# A nanobody on the RRM domain of a zebrafish protein

A lone tryptophan lay on the target's β-sheet, with a tyrosine and a phenylalanine nearby and an acidic loop to one side. The target was the RRM domain of tRNA selenocysteine 1-associated protein 1-like from Danio rerio, and the binder a 125-residue nanobody. All structures and binding effects here were computed, not measured in a laboratory.

Target sequence: TSLWMGDLDPYMDENFIKQAFSTMGETAFGVKIITHRVTGGSAGYCFVEMADEASVDRCVQRLNGKLVPGSNPPRKFKLNYATY

Starting nanobody: EVQLVESGGGVVQPGGSLRLSCAASGFTFDNPQMYWYRQAAGIERELIAYISSYGSADYVDSVKGRFTISRDNSENTMYLQMNSLRAEDTGLYYCARLNLSSGGRISPDTLYNHWGQGTLVTVSS

In silico complex, binder last:
């Protein structure tokens, strides 16, 4: 029941991402931001644990291309189905 | 299937410049996040630069201010402009893409394309 989210800016941490989904009416139970081992910096994507496949499908179908709440500069959700 | 081909490497003196290209081919190029890696002899490949689909870039400290990553989505091409080259920049340079649009699920094991031959950059006097 994993969702992939890309095009992350460096400030988009776990709390930011959970809040962004919550603002859009979805609950993220966990966020694993993928980091580059050498620098520890973000690789620009994460995996998001959702409640079920229906939640994942709603996000992919309805949130893609929508504004990420709180993003500055404005960024759009980039989401896909994932296996984590 | 998507292929990535690096080019633009060569021999250059310290302080010189080179521009590397990463050409994508295949049936889909959907503005993915893209990366440059380099590998010096006897060392693991290291990530050196990243570019988002929006064109936002980040760099490791050792190249920041000297290298500029860019992309031309209409040409399915990413570039790395390398200025003020140093001997420690010598190595084989590889590109990679993220966010495979396969109609299936994304997993950690399928996020990068196969590594090709790369393009060799040699900085020597």
């Amino acid at each position: 029941t994993s969702l992939w989210m890309g095009d992350l800016d460096p400030y988009m941490d776990e709390n930011f991402i959970k809040q962004a989904f919550s603002t859009m009416g979805e609950t993220a139970f966990g966020v694993k931001i993928i980091t580059h081992r050498v620098t520890g910096g973000s690789a620009g994507y994460c995996f998001v644990e959702m409640a079920d496949e229906a939640s994942v499908d709603r996000c992919v179908q309805r949130l893609n291309g929508k504004l990420v709440p709180g993003s500055n500069p404005p960024r759009k959700f980039k989401l896909n189905y994932a296996t984590y | 299937e998507v292929q990535l081909v690096e080019s633009g490497g060569g021999v250059v003196q310290p302080g010189g410049s080179l521009r590397l290209s990463c050409a994508a081919s295949g049936f889909t190029f959907d503005n993915p996040q893209m990366y440059w890696y380099r590998q010096a002899a006897g060392i693991e490949r290291e990530l050196i630069a990243y570019i988002s689909s929006y064109g936002s870039a980040d760099y490791v400290d050792s190249v920041k201010g000297r290298f500029t990553i860019s992309r031309d989505n209409s040409e399915n091409t990413m570039y790395l402009q390398m200025n003020s080259l140093r001997a420690e920049d010598t190595g084989l340079y590889y590109c990679a893409r993220l966010n495979l649009s396969s109609g299936g699920r994304i997993s950690p094991d399928t996020l990068y394309n196969h590594w090709g031959q790369g393009t060799l950059v040699t900085v020597s006097s």

Numbering is sequential along each chain, with no antibody scheme, and residues are the binder's unless marked as the target's. Each step was compared with the parent sequence, the best design up to that point.

## CDR1 and CDR3 across the sheet

In the first step, introducing Gln33→Met was predicted to leave binding about the same. This CDR1 glutamine hydrogen-bonded to the backbone of target Asp7, Ala43 and Gly44. Methionine gave up those bonds but added packing against target Trp4 and Gly6, perhaps a fair exchange. The parent sequence stayed.

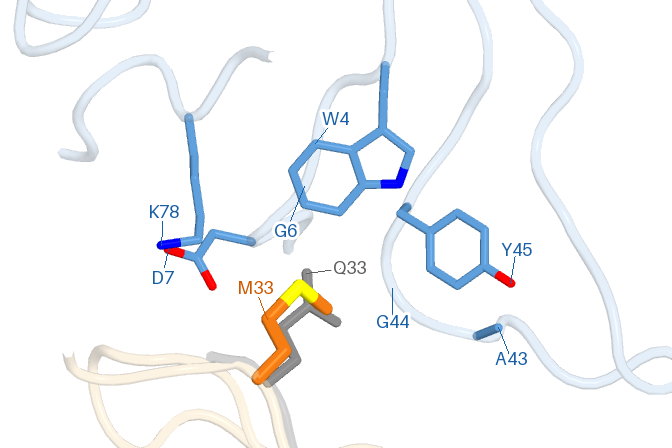
Gln33→Met near target Trp4, Gly6, Asp7 and Gly44, with the old side chain gray, the new one orange and the target blue. Here and below, any dashes link polar atoms that lie close in one sampled model; the text goes by what most predictions agree on, which may be fewer bonds.

The Ser56→Asn + Pro108→Leu substitutions reduced predicted affinity. Ser56 in CDR2 had hydrogen-bonded to target Arg75, while Pro108 in CDR3 lay against target Phe47 and Tyr84. The variant could not be placed reliably, so neither change could be singled out.

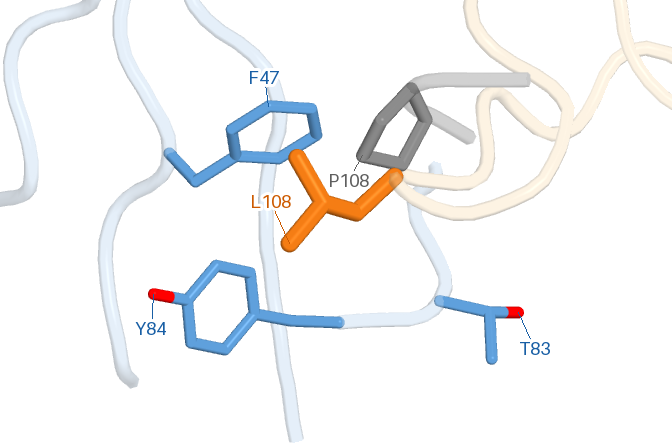
Pro108→Leu beside target Phe47, Thr83 and Tyr84.

The binder with Asn31→Trp + Ile106→Ser was a weaker predicted hit. The backbone of Asn31 had bonded to target Lys78, and Ile106 had packed against target Trp4 and Asn80 while pairing with the backbone of target Tyr81 and Thr83. Serine would offer less hydrophobic cover, but no dependable pose emerged to confirm this.

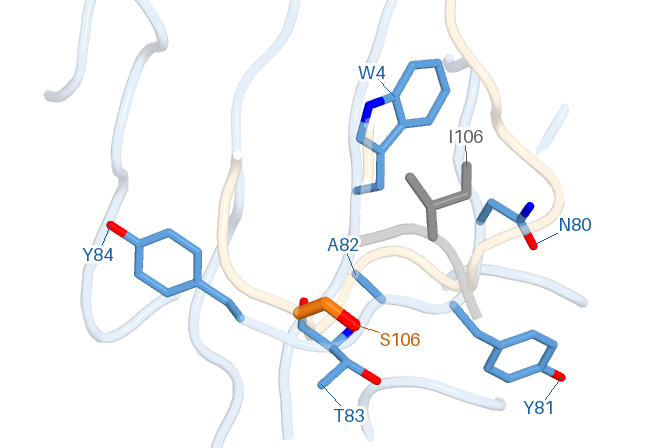
Ile106→Ser, laid onto the earlier design's pose, near target Trp4, Asn80, Tyr81 and Thr83.

## CDR2 at the acidic loop

Introducing Ser52→Thr greatly increased predicted affinity. Serine had only grazed target Asp7, whereas threonine packed against it, and Tyr50 gained contact with target Ser42. The extra methyl probably filled a small gap without sacrificing the hydroxyl. This variant became the parent sequence.

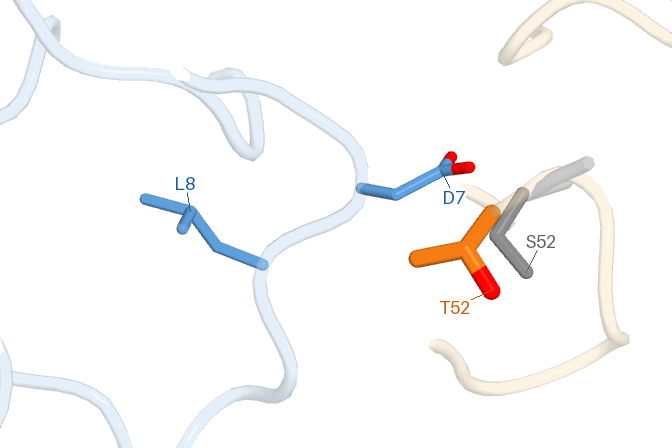
Ser52→Thr beside target Asp7 and Leu8.

## The edge of the sheet and the neighbouring loops

My reading of the prediction for Ile106→Leu was that it weakened binding. Isoleucine now reached target Phe47 as well as Trp4 and Asn80. Leucine kept the backbone pairing but lost that phenylalanine, suggesting that shape mattered even at equal size.

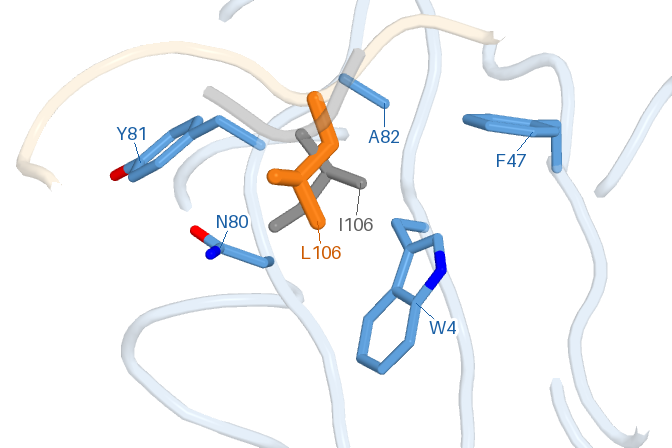
Ile106→Leu among target Trp4, Phe47 and Asn80.

When Ser56→Asp + Asp58→Tyr was introduced, modelled binding weakened sharply. Ser56 had bonded to target Asp9 and Arg75, and Asp58 had rested on target Pro10. Repulsion from target Asp9 or crowding by the new ring was plausible, though the variant's placement was uncertain.

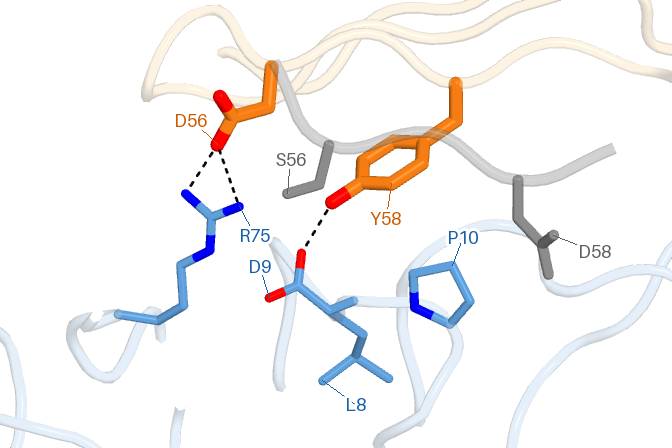
Ser56→Asp + Asp58→Tyr near target Asp9, Pro10 and Arg75.

The Arg105→Leu substitution reduced computed affinity. This CDR3 arginine formed a salt bridge with target Glu53, packed against target Tyr81 and Ala82, and bonded to the latter's backbone. Leucine retained only the tyrosine contact, so the long, charged side chain probably earned its place.

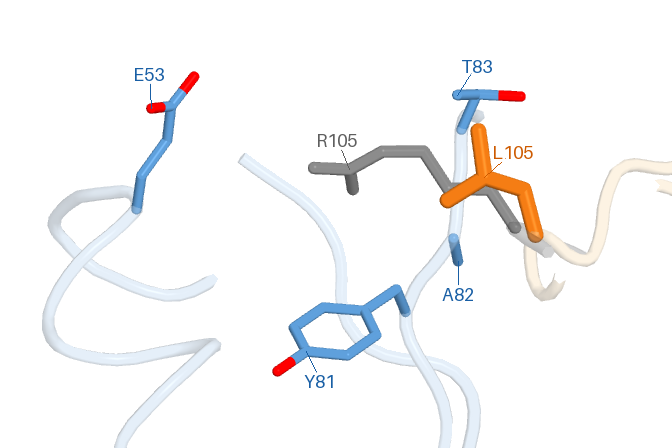
Arg105→Leu with target Glu53, Tyr81 and Ala82.

The binder with Ser56→Asn + Ile106→Ser was a far weaker predicted hit. The pair altered both a hydrogen-bonding partner of target Asp9 and Arg75 and the hydrophobic cover of target Trp4 and Phe47. No convincing complex resulted, leaving each one's share unresolved.

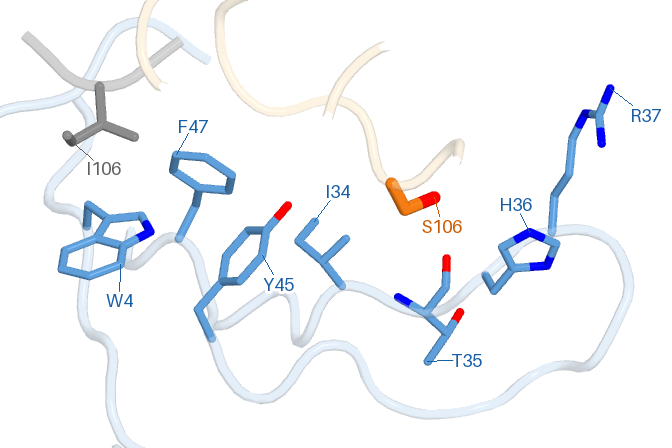
Ile106→Ser, laid onto the earlier design's pose, with target Trp4, His36, Tyr45 and Phe47.

Introducing Thr52→Leu + Ile106→Phe greatly decreased predicted affinity. Both positions kept their partners, but Tyr50 lost its bond to the backbone of target Leu8, Gln33 its packing on target Asp7, and Asp58 its contact with target Pro10. Added bulk at either site may have disturbed the fit along the loop.

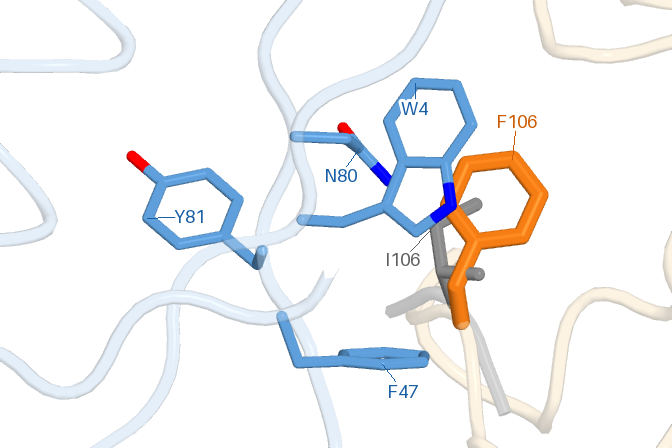
Ile106→Phe among target Trp4, Phe47 and Asn80.

Judging by the model, Ile106→Tyr weakened binding. Tyrosine preserved the backbone pairing but lost target Phe47, and Leu100 came off target Trp4. As with leucine, the compact, β-branched isoleucine seemed the better fit.

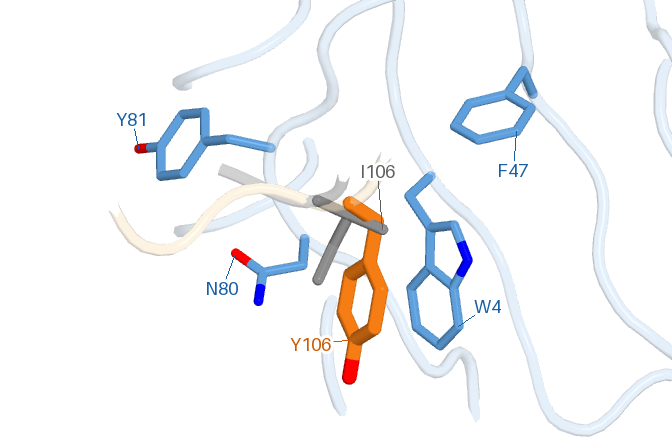
Ile106→Tyr near target Trp4, Phe47 and Tyr81.

## The aromatic patch and the CDR1 rim

With Asn31→Asp + Leu111→Ile introduced, predicted binding improved. Residue 31 only brushed target Lys78 before and after, while Ile111 in CDR3 kept target Tyr45 and added target Phe47. Broader aromatic packing, attraction to the lysine, or both could have contributed. Both substitutions entered the parent sequence.

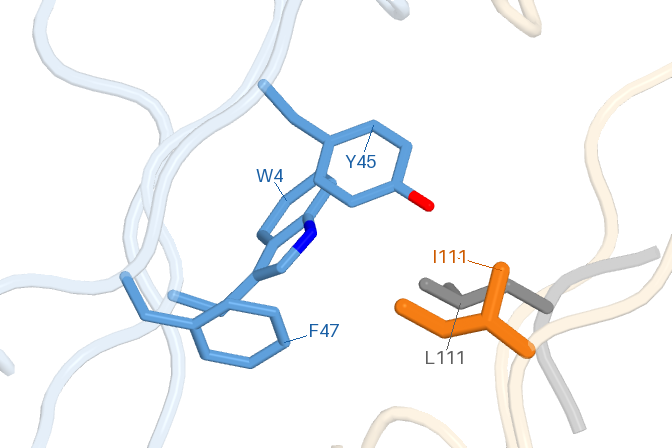
Leu111→Ile with target Trp4, Tyr45 and Phe47.

The Pro32→Tyr substitution was about neutral for computed affinity. Proline had made no lasting contact, and tyrosine merely skimmed target Lys78. Asp31 gained a backbone bond to that lysine, but framework Glu44 lost a salt bridge to target Arg37. The parent sequence was retained.

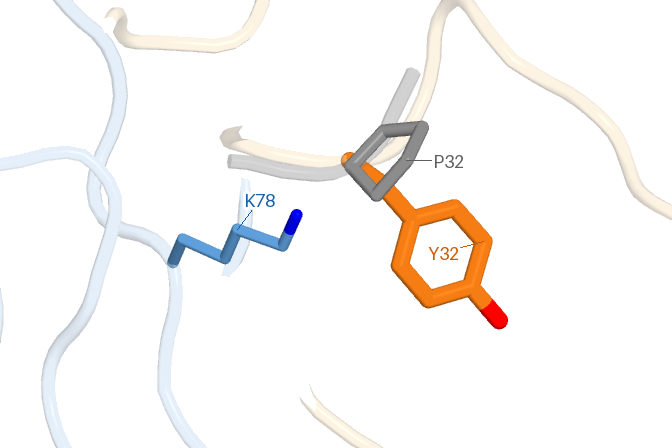
Pro32→Tyr beside target Lys78.

## Around target Asp7

The binder with Gln33→Asp + Thr52→Ser was a much weaker predicted hit, with no trustworthy pose. Both parent residues had packed against target Asp7. Aspartate may have been too short to replace glutamine's bonds to the target backbone, while serine lacked threonine's methyl.

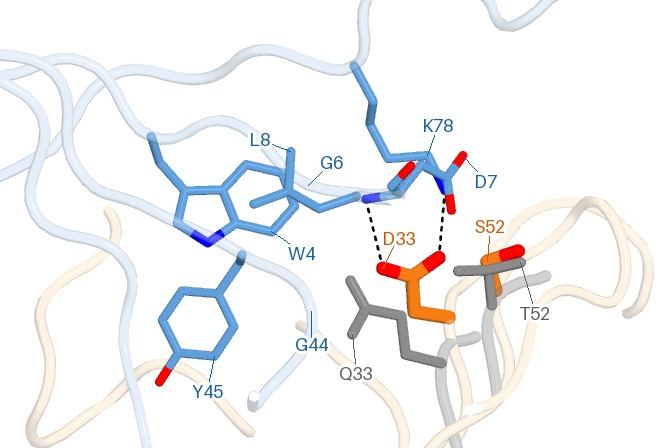
Gln33→Asp + Thr52→Ser near target Asp7, Gly44 and Lys78.

Introducing Thr52→Ser + Ser56→Thr sharply decreased modelled affinity. Thr56 maintained the bonds to target Asp9 and Arg75, but Ser52 scarcely reached target Asp7, and Glu44 and Glu46 lost their framework contacts with the target. That fitted a role for the methyl at 52, without excluding a cost at 56.

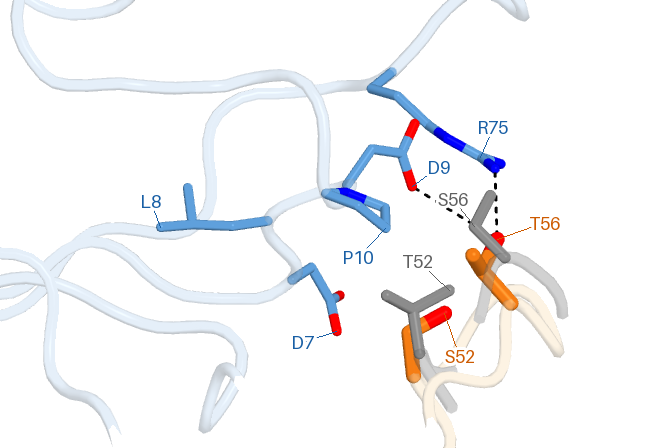
Thr52→Ser + Ser56→Thr with target Asp7, Asp9 and Arg75.

As I read the prediction, Gln33→Glu + Thr52→Ser left binding about unchanged. Glutamate lost the bonds to target Ala43 and Gly44 and sat near the like charge of target Asp7, but gained packing on target Trp4 and a salt bridge to target Lys78. Here Ser52 did pack against the aspartate, so its cost apparently depended on its neighbours. The pair was not kept.

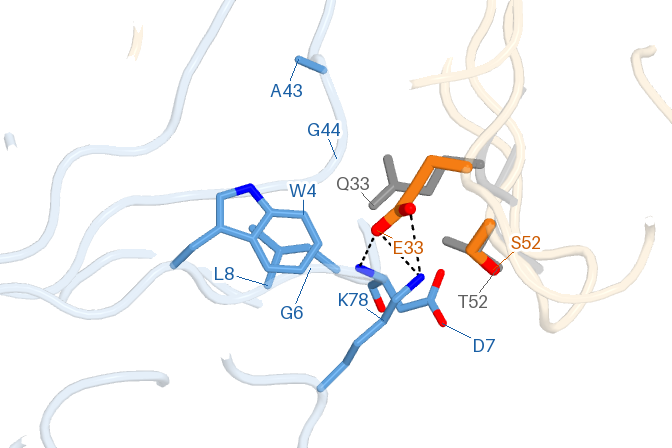
Gln33→Glu + Thr52→Ser among target Trp4, Asp7 and Lys78.

When Asp31→Asn + Tyr54→Arg was introduced, predicted binding fell steeply. Tyr54 in CDR2 had packed against target Asp7 and Arg75 and hydrogen-bonded to the acidic loop. Arginine only grazed target Arg75 and Lys76, perhaps repelled by them. Residue 31 stayed peripheral, though losing its charge may also have mattered.

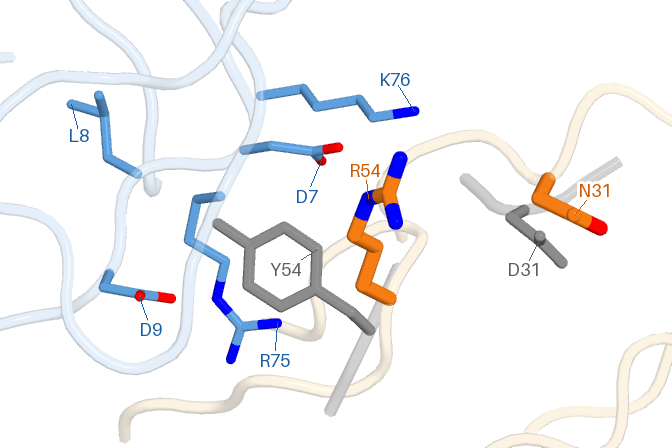
Asp31→Asn + Tyr54→Arg near target Asp7, Asp9, Arg75 and Lys76.

## Target Trp4 and the adjoining loop

The Pro32→Tyr + Leu100→Phe substitutions enhanced predicted affinity, and both joined the parent sequence. Tyr32 again made only glancing contact with target Lys78, while phenylalanine replaced leucine against target Trp4. Since Tyr32 alone had been neutral, aromatic packing by Phe100 was the likelier cause, although the two may have cooperated.

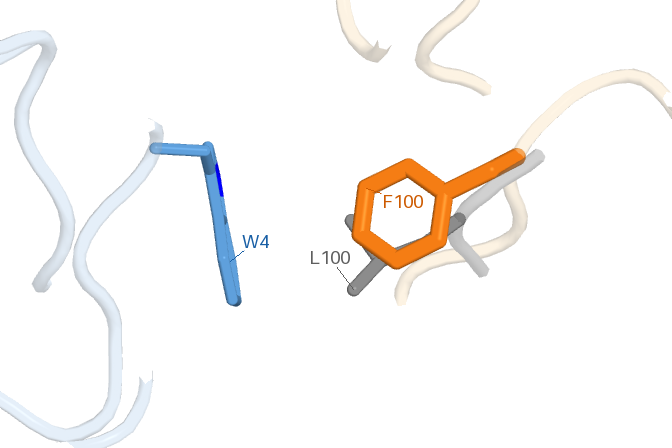
Leu100→Phe beside target Trp4.

The binder with Ser53→Tyr was a far weaker predicted hit. Serine had hydrogen-bonded to target Asp7 through both backbone and side chain. Tyrosine kept the backbone bond but traded the other for packing, probably a poor substitute for a small hydroxyl beside a carboxylate.

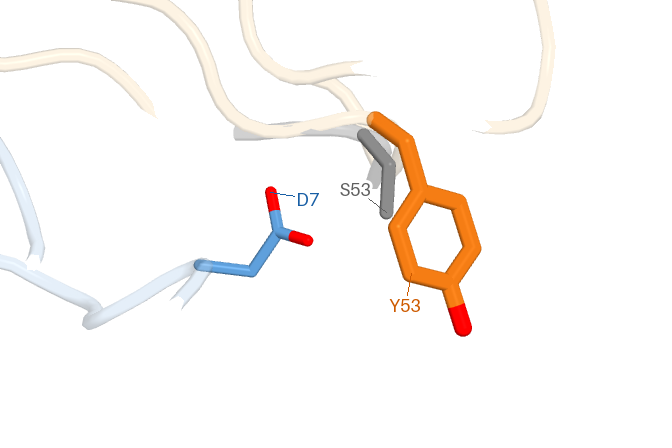
Ser53→Tyr beside target Asp7.

## The whole interface

The best design carried Asn31→Asp + Pro32→Tyr + Ser52→Thr + Leu100→Phe + Leu111→Ile and was predicted to bind far better than the start, with a confidently modelled interface.

Final nanobody: EVQLVESGGGVVQPGGSLRLSCAASGFTFDDYQMYWYRQAAGIERELIAYITSYGSADYVDSVKGRFTISRDNSENTMYLQMNSLRAEDTGLYYCARLNFSSGGRISPDTIYNHWGQGTLVTVSS

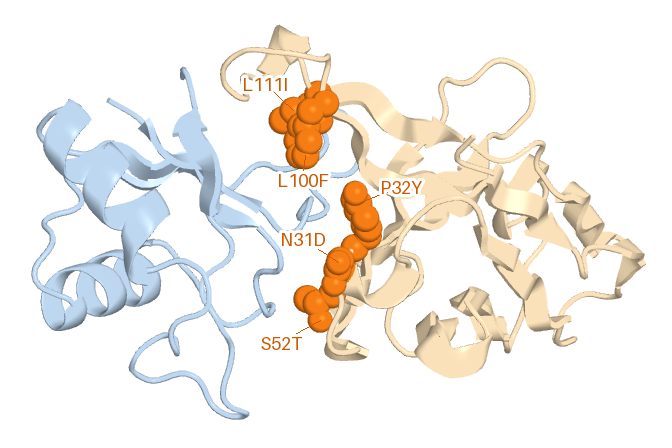
The final complex, with the target pale blue, the binder pale orange and the side chains that differ from the start as orange spheres.

Along the target's acidic loop, the predictions favored close-fitting polar residues: Thr52 and Ser53 against target Asp7, Ser56 between target Asp9 and Arg75, and the ring of Tyr54 alongside. Position 33 accepted glutamine, methionine or, together with Ser52, glutamate, suggesting that reach mattered more than any one bond.

On the sheet, they favored shaped hydrophobic cover: Ile106 over target Trp4 and Phe47, with Phe100 and Ile111 on the aromatic patch, although those two were tested only in pairs. Arg105 tied the edge to target Glu53. They argued against replacing Ile106 or Arg105 and against a bulky ring at 53. Less certainly, because the substitutions came in pairs, they also disfavored aspartate at 33, leucine at 52 or 108, arginine at 54 and departures from serine at 56.